Mutating an antibody Fv against a Clostridioides difficile HAD hydrolase-like protein

The target, a HAD hydrolase-like protein or possibly one domain of it: MKTYKFIFFDADDTLFDFKKSESHAFKKLLSEFDLEFNFENYIESYRNISDKLWLDLEKNIITLNELKLLRFELFANKISLDVDSETLSKMYLNFLGECTFLITGAIDILPYLKKKYTIAIITNGISAVQKKRLENSRSQKV

The starting antibody Fv: VH: EVQLVESGGGLVQPGKSLKLSCEASGFAFRNYAMHWVRQAPGRGLESVAYISSDGSDIKYADAVKGRFTVSRDNAKNLLFLQMNILKSEDTAMYYCARGFAVLNYWGQGTMVTVSS VL: DIQMTQSPSSLPASLGDRVTINCQASQDKKIIVNWYQQKPGKAPKLLIYYTDILKDGVPSRFSGSGSGRDSSFTISSLESEDIGSYYCQQINYRPHTFGPGTKLEIK

Backbone model:
Amino acid sequence: MKTYKFIFFDADDTLFDFKKSESHAFKKLLSEFDLEFNFENYIESYRNISDKLWLDLEKNIITLNELKLLRFELFANKISLDVDSETLSKMYLNFLGECTFLITGAIDILPYLKKKYTIAIITNGISAVQKKRLENSRSQKV
Amino acid sequence: EVQLVESGGGLVQPGKSLKLSCEASGFAFRNYAMHWVRQAPGRGLESVAYISSDGSDIKYADAVKGRFTVSRDNAKNLLFLQMNILKSEDTAMYYCARGFAVLNYWGQGTMVTVSS
Amino acid sequence: DIQMTQSPSSLPASLGDRVTINCQASQDKKIIVNWYQQKPGKAPKLLIYYTDILKDGVPSRFSGSGSGRDSSFTISSLESEDIGSYYCQQINYRPHTFGPGTKLEIK
Repeated sequence: MKTYKFIFFDADDTLFDFKKSESHAFKKLLSEFDLEFNFENYIESYRNISDKLWLDLEKNIITLNELKLLRFELFANKISLDVDSETLSKMYLNFLGECTFLITGAIDILPYLKKKYTIAIITNGISAVQKKRLENSRSQKV
Repeated sequence: EVQLVESGGGLVQPGKSLKLSCEASGFAFRNYAMHWVRQAPGRGLESVAYISSDGSDIKYADAVKGRFTVSRDNAKNLLFLQMNILKSEDTAMYYCARGFAVLNYWGQGTMVTVSS
Repeated sequence: DIQMTQSPSSLPASLGDRVTINCQASQDKKIIVNWYQQKPGKAPKLLIYYTDILKDGVPSRFSGSGSGRDSSFTISSLESEDIGSYYCQQINYRPHTFGPGTKLEIK
């Protein structure tokens, strides 16, 4: 494990409910283009594309940087949305970082980890999104 | 509507230089990666060059590496291809195309003929 | 650069035929491909991307598949407007290289 100034776990599956965050962020993304009415079909199409890309990444067929570019390029073309993938990716990641759906019990274990380790989070996600999610989670704690 | 218009083609002697332009309109050009693709008369399509949206990531085909330079002016919505040390095998229709991997919009091309 | 092959190079076929065009990387590499149609004197037109995703507005008689270093493109029932040249392009090794093309003609 590596030590950082920020707290970094495998946040997508360990600290946060990624599927809730994905659904929320994607719904907000679609609403920016007045497409929220067909959310269920669009999220299904997006997830099919995303799952295919992550499998290809695991097989070393594409790189992470290629996945980031392809994800929204393929989706936008699939649904005939004439918006560039860089814009869609930035918007989606911004909305994803606003999500703070914690997995039950994760908050209880953090005080012990802080005492033993300064910071030890490893993530497959994009670092800008993880930083924003950590900031939002701290502000929502009571 | 998305439009791509290539220009700057023509007849040129071997060893000389030529600069192609592609003018983009109808979309946010600065946010899209671009390709140059060529096609020799009666032949297939051949990749020439790739440039990322901000110009920081550039790739060339082996056949043109060291001789051609791709660039862009995002303020003017222009894509360029500087072709130096032209050879007869560079004779082709040159297309610009929009995208990273999904090339769904192409220009109509500009013809470059390299002949003595 | 990845070398791509296509077979056949020329394909005469009858209306209503099932047509299959194959594309292969020369190296033992897994490829992801796009398929393009080109009419004489026109720019290429994207039909299929990321191996099997049909571009919006493209008829459902067109399909793609792939495994390993191979990909195939199929027209389930050939129509007269399908005459032209067809190109694969691999998109996961840079630069993204094209196959040499297949000329589809009506008998």

The site was largely helical, with hydrophobic Leu53, Leu69, Leu70 and Leu74 among polar Lys52, Asp56, Glu73 and Asn77. Target loops supplied Ile61, Ser80, Asp82 and Asp84, the last two forming an acidic stretch with Glu86. The antibody's CDR-H3 reached from Leu69 to Asp82, CDR-H1 lay against Asp84, and CDR-L2 met Lys52, Leu53, Asp56 and Leu74.

Antibody residues are labelled heavy or light and numbered sequentially along each chain. All structures and effects described here were computed, and none was confirmed by experiment.

The first design changed heavy arginine 98 to lysine, heavy asparagine 104 to serine and light isoleucine 53 to tryptophan, and was predicted to bind far worse than the start. Heavy Arg98 had formed a salt bridge with target Asp82, heavy Asn104 had hydrogen-bonded to target Asn77, and light Ile53 had grazed target Lys52 and Lys78. Shorter polar side chains or the bulky indole may have fitted poorly, but no reliable complex emerged to show it.

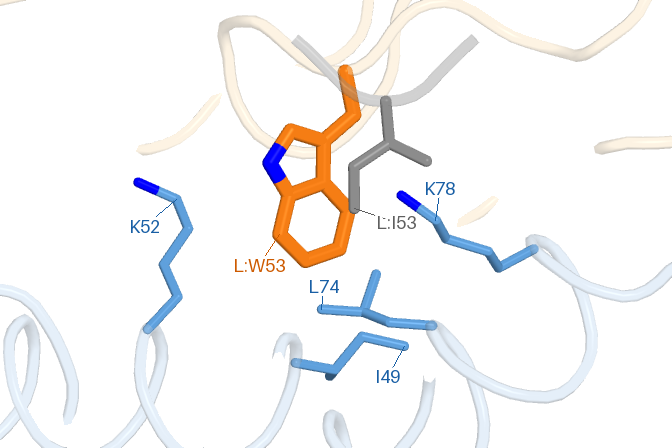
Light isoleucine 53 (gray) to tryptophan (orange), with target Ile49, Lys52, Leu74 and Lys78 in blue. In every panel, a dashed line is a polar contact in that particular model; the text follows the consensus of the predictions, so the two can differ.

Mutating heavy tyrosine 32 to leucine, heavy arginine 98 to histidine and light tyrosine 50 to valine was predicted to be severely damaging. Heavy Tyr32 had bonded to the backbone of target Asp84, while light Tyr50 had rested on target Lys52, Leu53 and Leu74 and bonded to Asp56. The new arrangement was uncertain, but aliphatic side chains cannot make such hydrogen bonds, and a mostly neutral histidine is a poor salt-bridge partner.

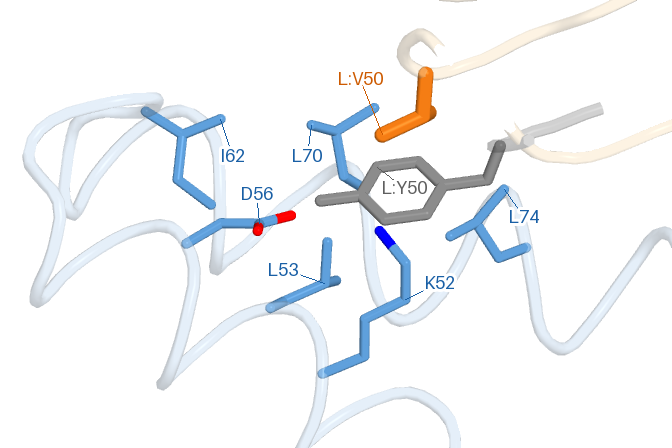
Light tyrosine 50 to valine, near target Lys52, Leu53, Asp56 and Leu74.

Heavy serine 53 to asparagine, heavy leucine 103 to phenylalanine and light asparagine 92 to alanine were together predicted to be tolerated, with little change. Heavy residue 53 gave up its hydrogen bond to target Glu86, and light residue 92 its bond to the backbone of target Ile61, suggesting that both were dispensable. Heavy residue 103 made no lasting contact in either form. The start remained the best design so far.

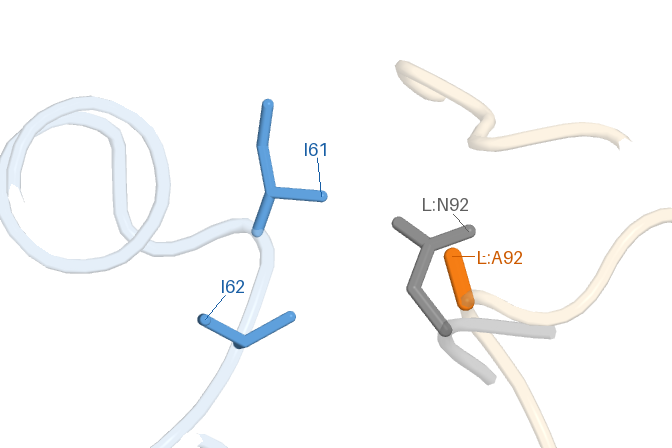
Light asparagine 92 to alanine, beside target Ile61 and Ile62.

With light aspartate 52 to leucine and light asparagine 92 to tyrosine, the antibody was predicted to bind much worse. It could not be placed with confidence. Since the hydrogen bond from light Asn92 had seemed expendable, likelier causes were the bulk of tyrosine or the loss of the salt bridge between light Asp52 and target Lys52.

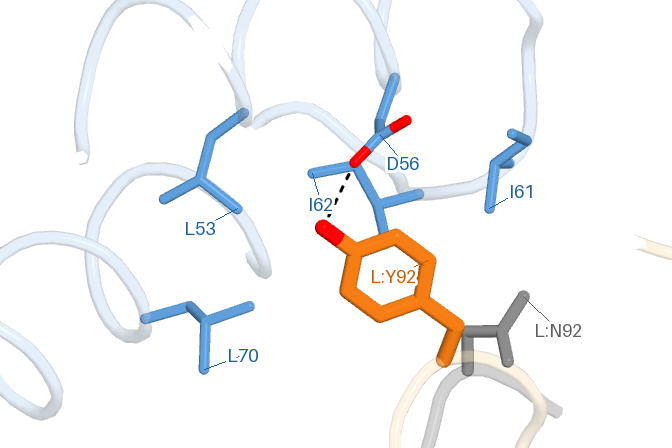
Light asparagine 92 to tyrosine, with target Asp56, Ile61 and Ile62.

The next design combined heavy glycine 99 to asparagine, heavy phenylalanine 100 to tryptophan and heavy asparagine 104 to glutamine, and was predicted to bind far worse. Heavy Asn99 pressed against target Glu73, which glycine had only brushed, and the ring at heavy 100 exchanged target Leu69 for Glu66 while keeping Leu70. Heavy Gln104 lost the bond to target Asn77. Elsewhere, light Asp56 lost its bond to target Ser80 and light Lys30 approached the like-charged target Lys59, so the disturbance apparently spread beyond CDR-H3.

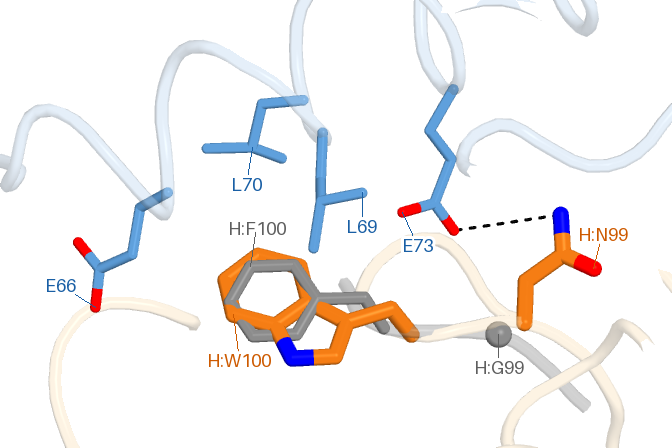
Heavy phenylalanine 100 to tryptophan and glycine 99 to asparagine, with target Glu66, Leu69, Leu70 and Glu73.

Heavy asparagine 31 to lysine, made alone, was predicted to be advantageous. Lysine kept the contact with target Asp84 and added a salt bridge to Glu86. A long, positive side chain suits this acidic stretch, and the benefit presumably outweighed repulsion from nearby target Lys90. This became the best design so far, and heavy Lys31 was carried forward.

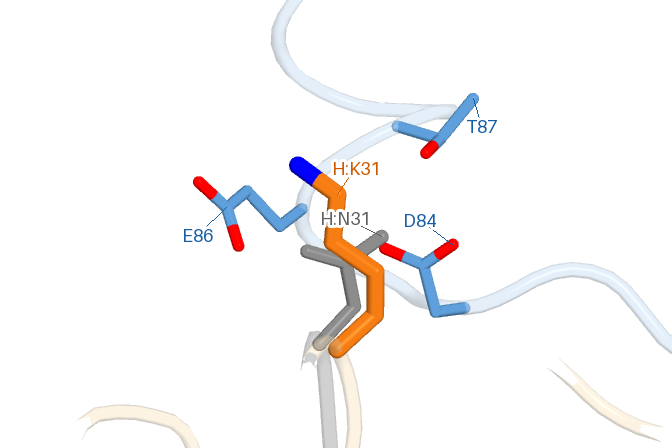
Heavy asparagine 31 to lysine, facing target Asp84, Glu86 and Thr87.

On that background, heavy arginine 98 to tyrosine, heavy asparagine 104 to histidine and light tyrosine 50 to glutamine were predicted to be highly damaging as a set. They removed the charge paired with target Asp82, altered the partner of target Asn77 and took away the ring covering target Leu53 and Leu74. The modelled complex was too uncertain to reveal new contacts, and the mutations were dropped.

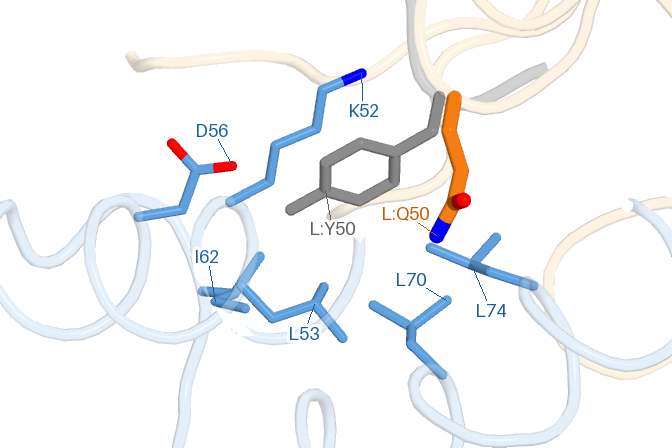
Light tyrosine 50 to glutamine, laid onto the earlier design's pose, with target Leu53, Asp56 and Leu74.

A design carrying heavy phenylalanine 100 to tryptophan and heavy alanine 101 to tyrosine was predicted to bind better. Tryptophan retained target Leu69 and Leu70 and extended to Glu66, while tyrosine added packing against Leu70. Both kept their backbone hydrogen bonds to target Glu73. Light Tyr50 also reached target Leu70, although light Ile32 drew away from target Ile61. Fuller burial of the leucine patch probably helped, and tryptophan's earlier poor showing may have reflected its companion mutations. Both changes were kept.

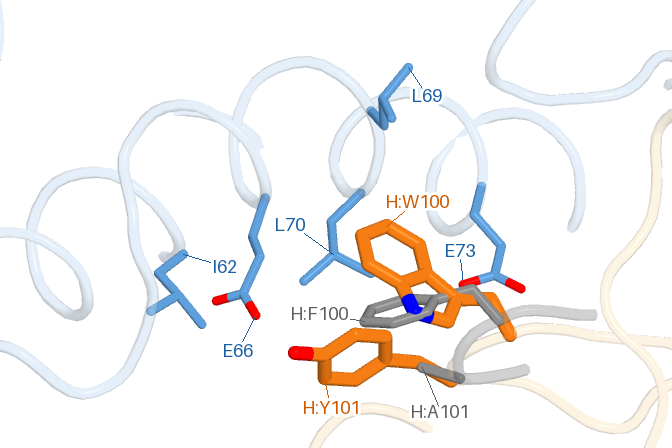
Heavy phenylalanine 100 to tryptophan and alanine 101 to tyrosine, with target Glu66, Leu69, Leu70 and Glu73.

Heavy glycine 26 to arginine with heavy tryptophan 100 to valine was predicted to be damaging. Arginine, like glycine, scarcely reached target Asp82. Valine preserved the backbone bond to target Glu73 but lost the packing on Glu66, Leu69 and Leu70, and the salt bridge from heavy Lys31 also disappeared. Valine was probably too small to cover the patch, and neither mutation was retained.

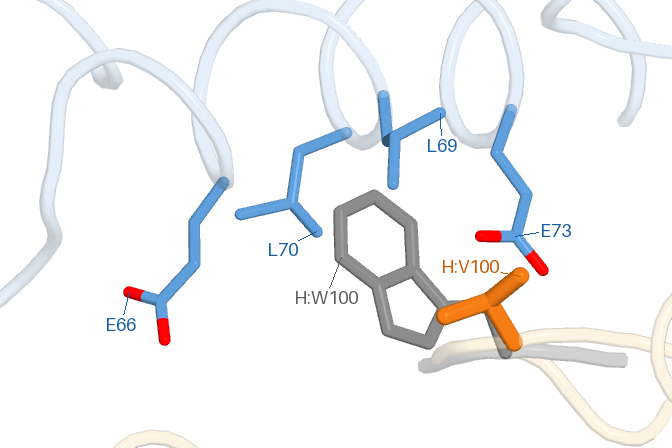
Heavy tryptophan 100 to valine, opposite target Glu66, Leu69, Leu70 and Glu73.

Changing heavy tyrosine 101 to isoleucine and light tyrosine 50 to leucine gave a design predicted to bind far worse than the best so far. Both rings had lain against target Leu70, and light Tyr50 had also bonded to target Asp56. No dependable structure resulted, but hydrophobicity alone seemed unable to replace this pair of tyrosines.

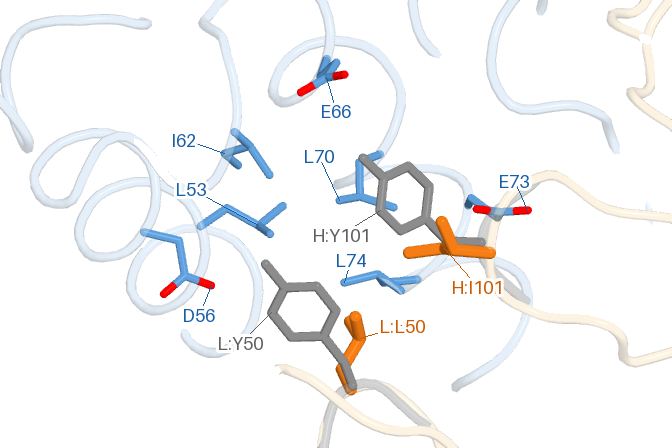
Light tyrosine 50 to leucine and heavy tyrosine 101 to isoleucine, overlaid on the earlier design's pose, with target Leu53, Asp56, Leu70 and Leu74.

Heavy phenylalanine 27 to valine, light isoleucine 32 to leucine and light tyrosine 50 to leucine were jointly predicted to be very damaging. The binding mode was again unresolved. Heavy Phe27 and light Ile32 had made only glancing contacts, so suspicion fell on the loss of light Tyr50, although the other mutations could have reshaped their loops.

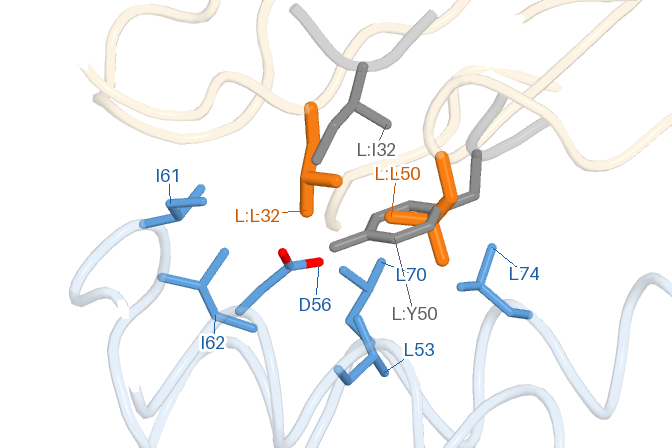
Light tyrosine 50 to leucine and isoleucine 32 to leucine, near target Leu53, Asp56, Ile61 and Leu74.

The single mutation of light lysine 55 to leucine was predicted to be neutral. Leucine settled against target Asn77, which lysine had hardly met, but heavy Asn104 lost its own packing there. One contact may simply have replaced another, and the mutation was not adopted.

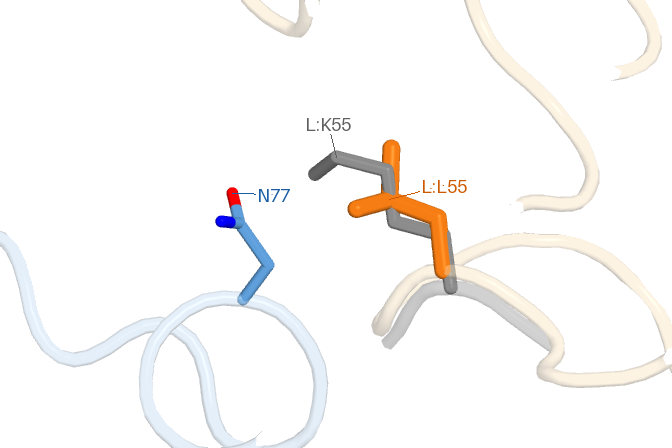
Light lysine 55 to leucine, beside target Asn77.

A design with heavy valine 102 to histidine, heavy asparagine 104 to leucine and light aspartate 56 to phenylalanine was predicted to bind much worse. Heavy Val102 had fitted against target Glu73 and Asn77, where histidine may have been too large. The other replacements lacked the polar groups that had bonded to target Asn77 and Ser80. Without a trustworthy complex, these explanations stayed tentative.

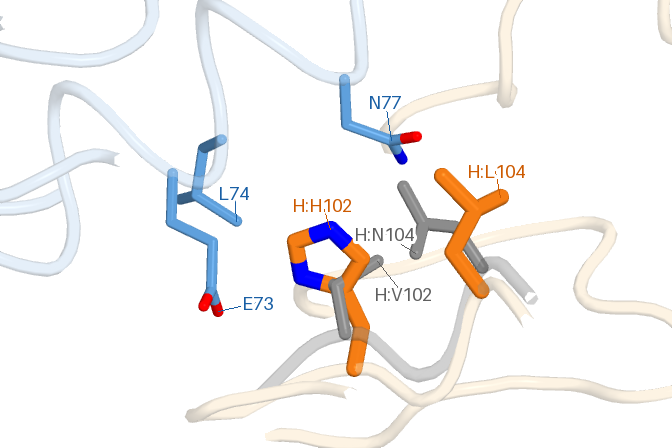
Heavy valine 102 to histidine and asparagine 104 to leucine, with target Glu73, Leu74 and Asn77.

Pairing light isoleucine 53 to valine with light leucine 54 to proline was predicted to be damaging. Valine lost faint contacts with target Ile49 and Leu74. Proline, which constrains the backbone and has no amide hydrogen, did not keep leucine's backbone bond to target Lys78. Farther away, heavy Trp100 moved from target Glu66 and Leu70 to Glu73 and Glu86, and heavy Lys31 lost its salt bridge, suggesting that the whole Fv had shifted. The best design so far was unchanged.

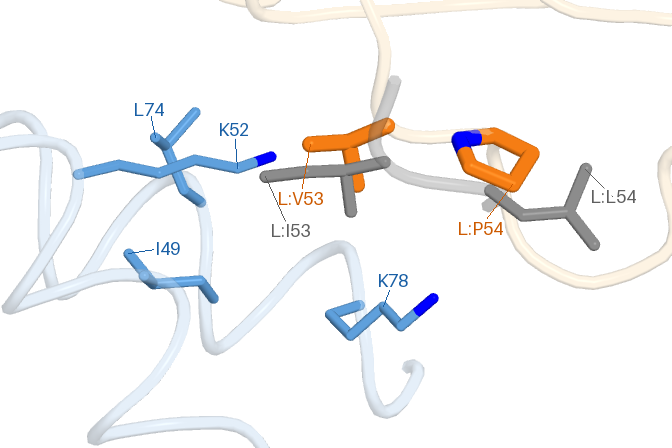
Light isoleucine 53 to valine and leucine 54 to proline, with target Ile49, Lys52, Leu74 and Lys78.

With heavy tyrosine 101 to arginine, light lysine 30 to leucine and light tyrosine 49 to isoleucine, the Fv was predicted to bind better. Arginine's long stem kept the packing on target Leu70, its backbone still bonded to Glu73, and its charge paired with Glu66. In CDR-L1, light Leu30 met the hydrophobic target Ile61, whereas lysine had lacked a stable partner. Light Ile49, in the framework, lay against target Asn77 and Lys78, giving up tyrosine's packing on Leu74 and its bonds to the target backbone. Light Asp56 also lost its bond to target Ser80. The gains apparently outweighed the losses, though no mutation could be credited alone, and all three were kept.

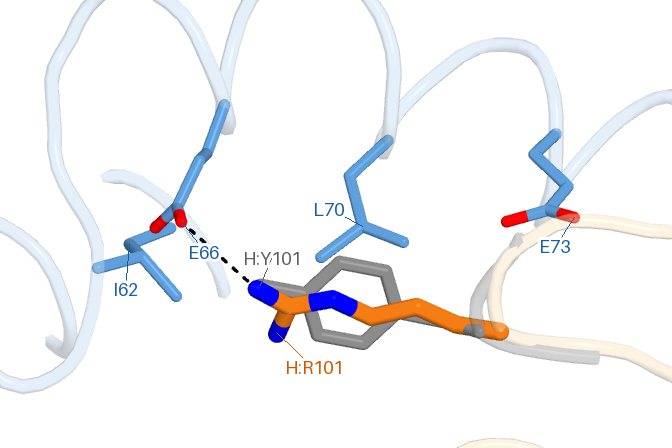
Heavy tyrosine 101 to arginine, with target Ile62, Glu66, Leu70 and Glu73.

This design was the best overall and was predicted to bind far better than the start, with a confidently modelled interface. It carried heavy Lys31, Trp100 and Arg101 and light Leu30 and Ile49.

Its sequence: VH: EVQLVESGGGLVQPGKSLKLSCEASGFAFRKYAMHWVRQAPGRGLESVAYISSDGSDIKYADAVKGRFTVSRDNAKNLLFLQMNILKSEDTAMYYCARGWRVLNYWGQGTMVTVSS VL: DIQMTQSPSSLPASLGDRVTINCQASQDKLIIVNWYQQKPGKAPKLLIIYTDILKDGVPSRFSGSGSGRDSSFTISSLESEDIGSYYCQQINYRPHTFGPGTKLEIK

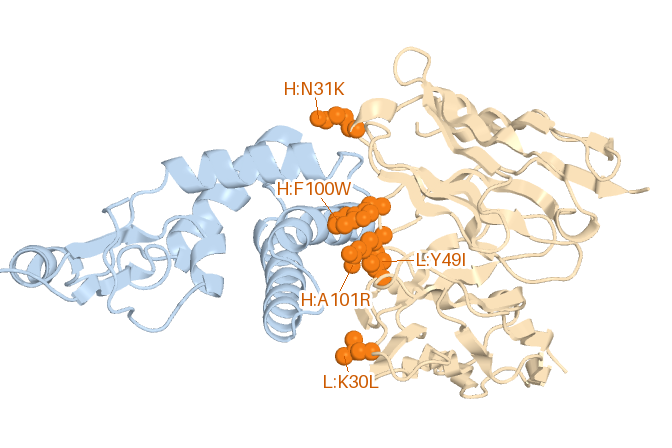
The whole final complex, with the target in pale blue, the antibody in pale orange and side chains that differ from the start as orange spheres.

The predictions favored aromatic cover for the target's leucines, flanked by complementary charges. Heavy 100 suited a large ring over target Leu69 and Leu70, and light 50 a tyrosine that covered target Leu53 and Leu74 while bonding to Asp56. Long, positive side chains at heavy 31, 98 and 101 matched target Glu86, Asp82 and Glu66, although only heavy Lys31 was tested alone. Aspartates at light 52 and 56 paired with target Lys52 and Lys78 in the final complex. The backbone of heavy 100 to 102 held target Glu73, compact heavy Val102 and polar heavy Asn104 met target Asn77, and a hydrophobic light 30 suited target Ile61.

The predictions argued most consistently against replacing heavy Arg98, heavy Asn104 or light Tyr50: every design that did so was predicted to bind far worse, though each carried other mutations too. On thinner evidence, they also disfavored a small side chain at heavy 100, proline at light 54 and hydrophobic replacements for light Asp52 and Asp56.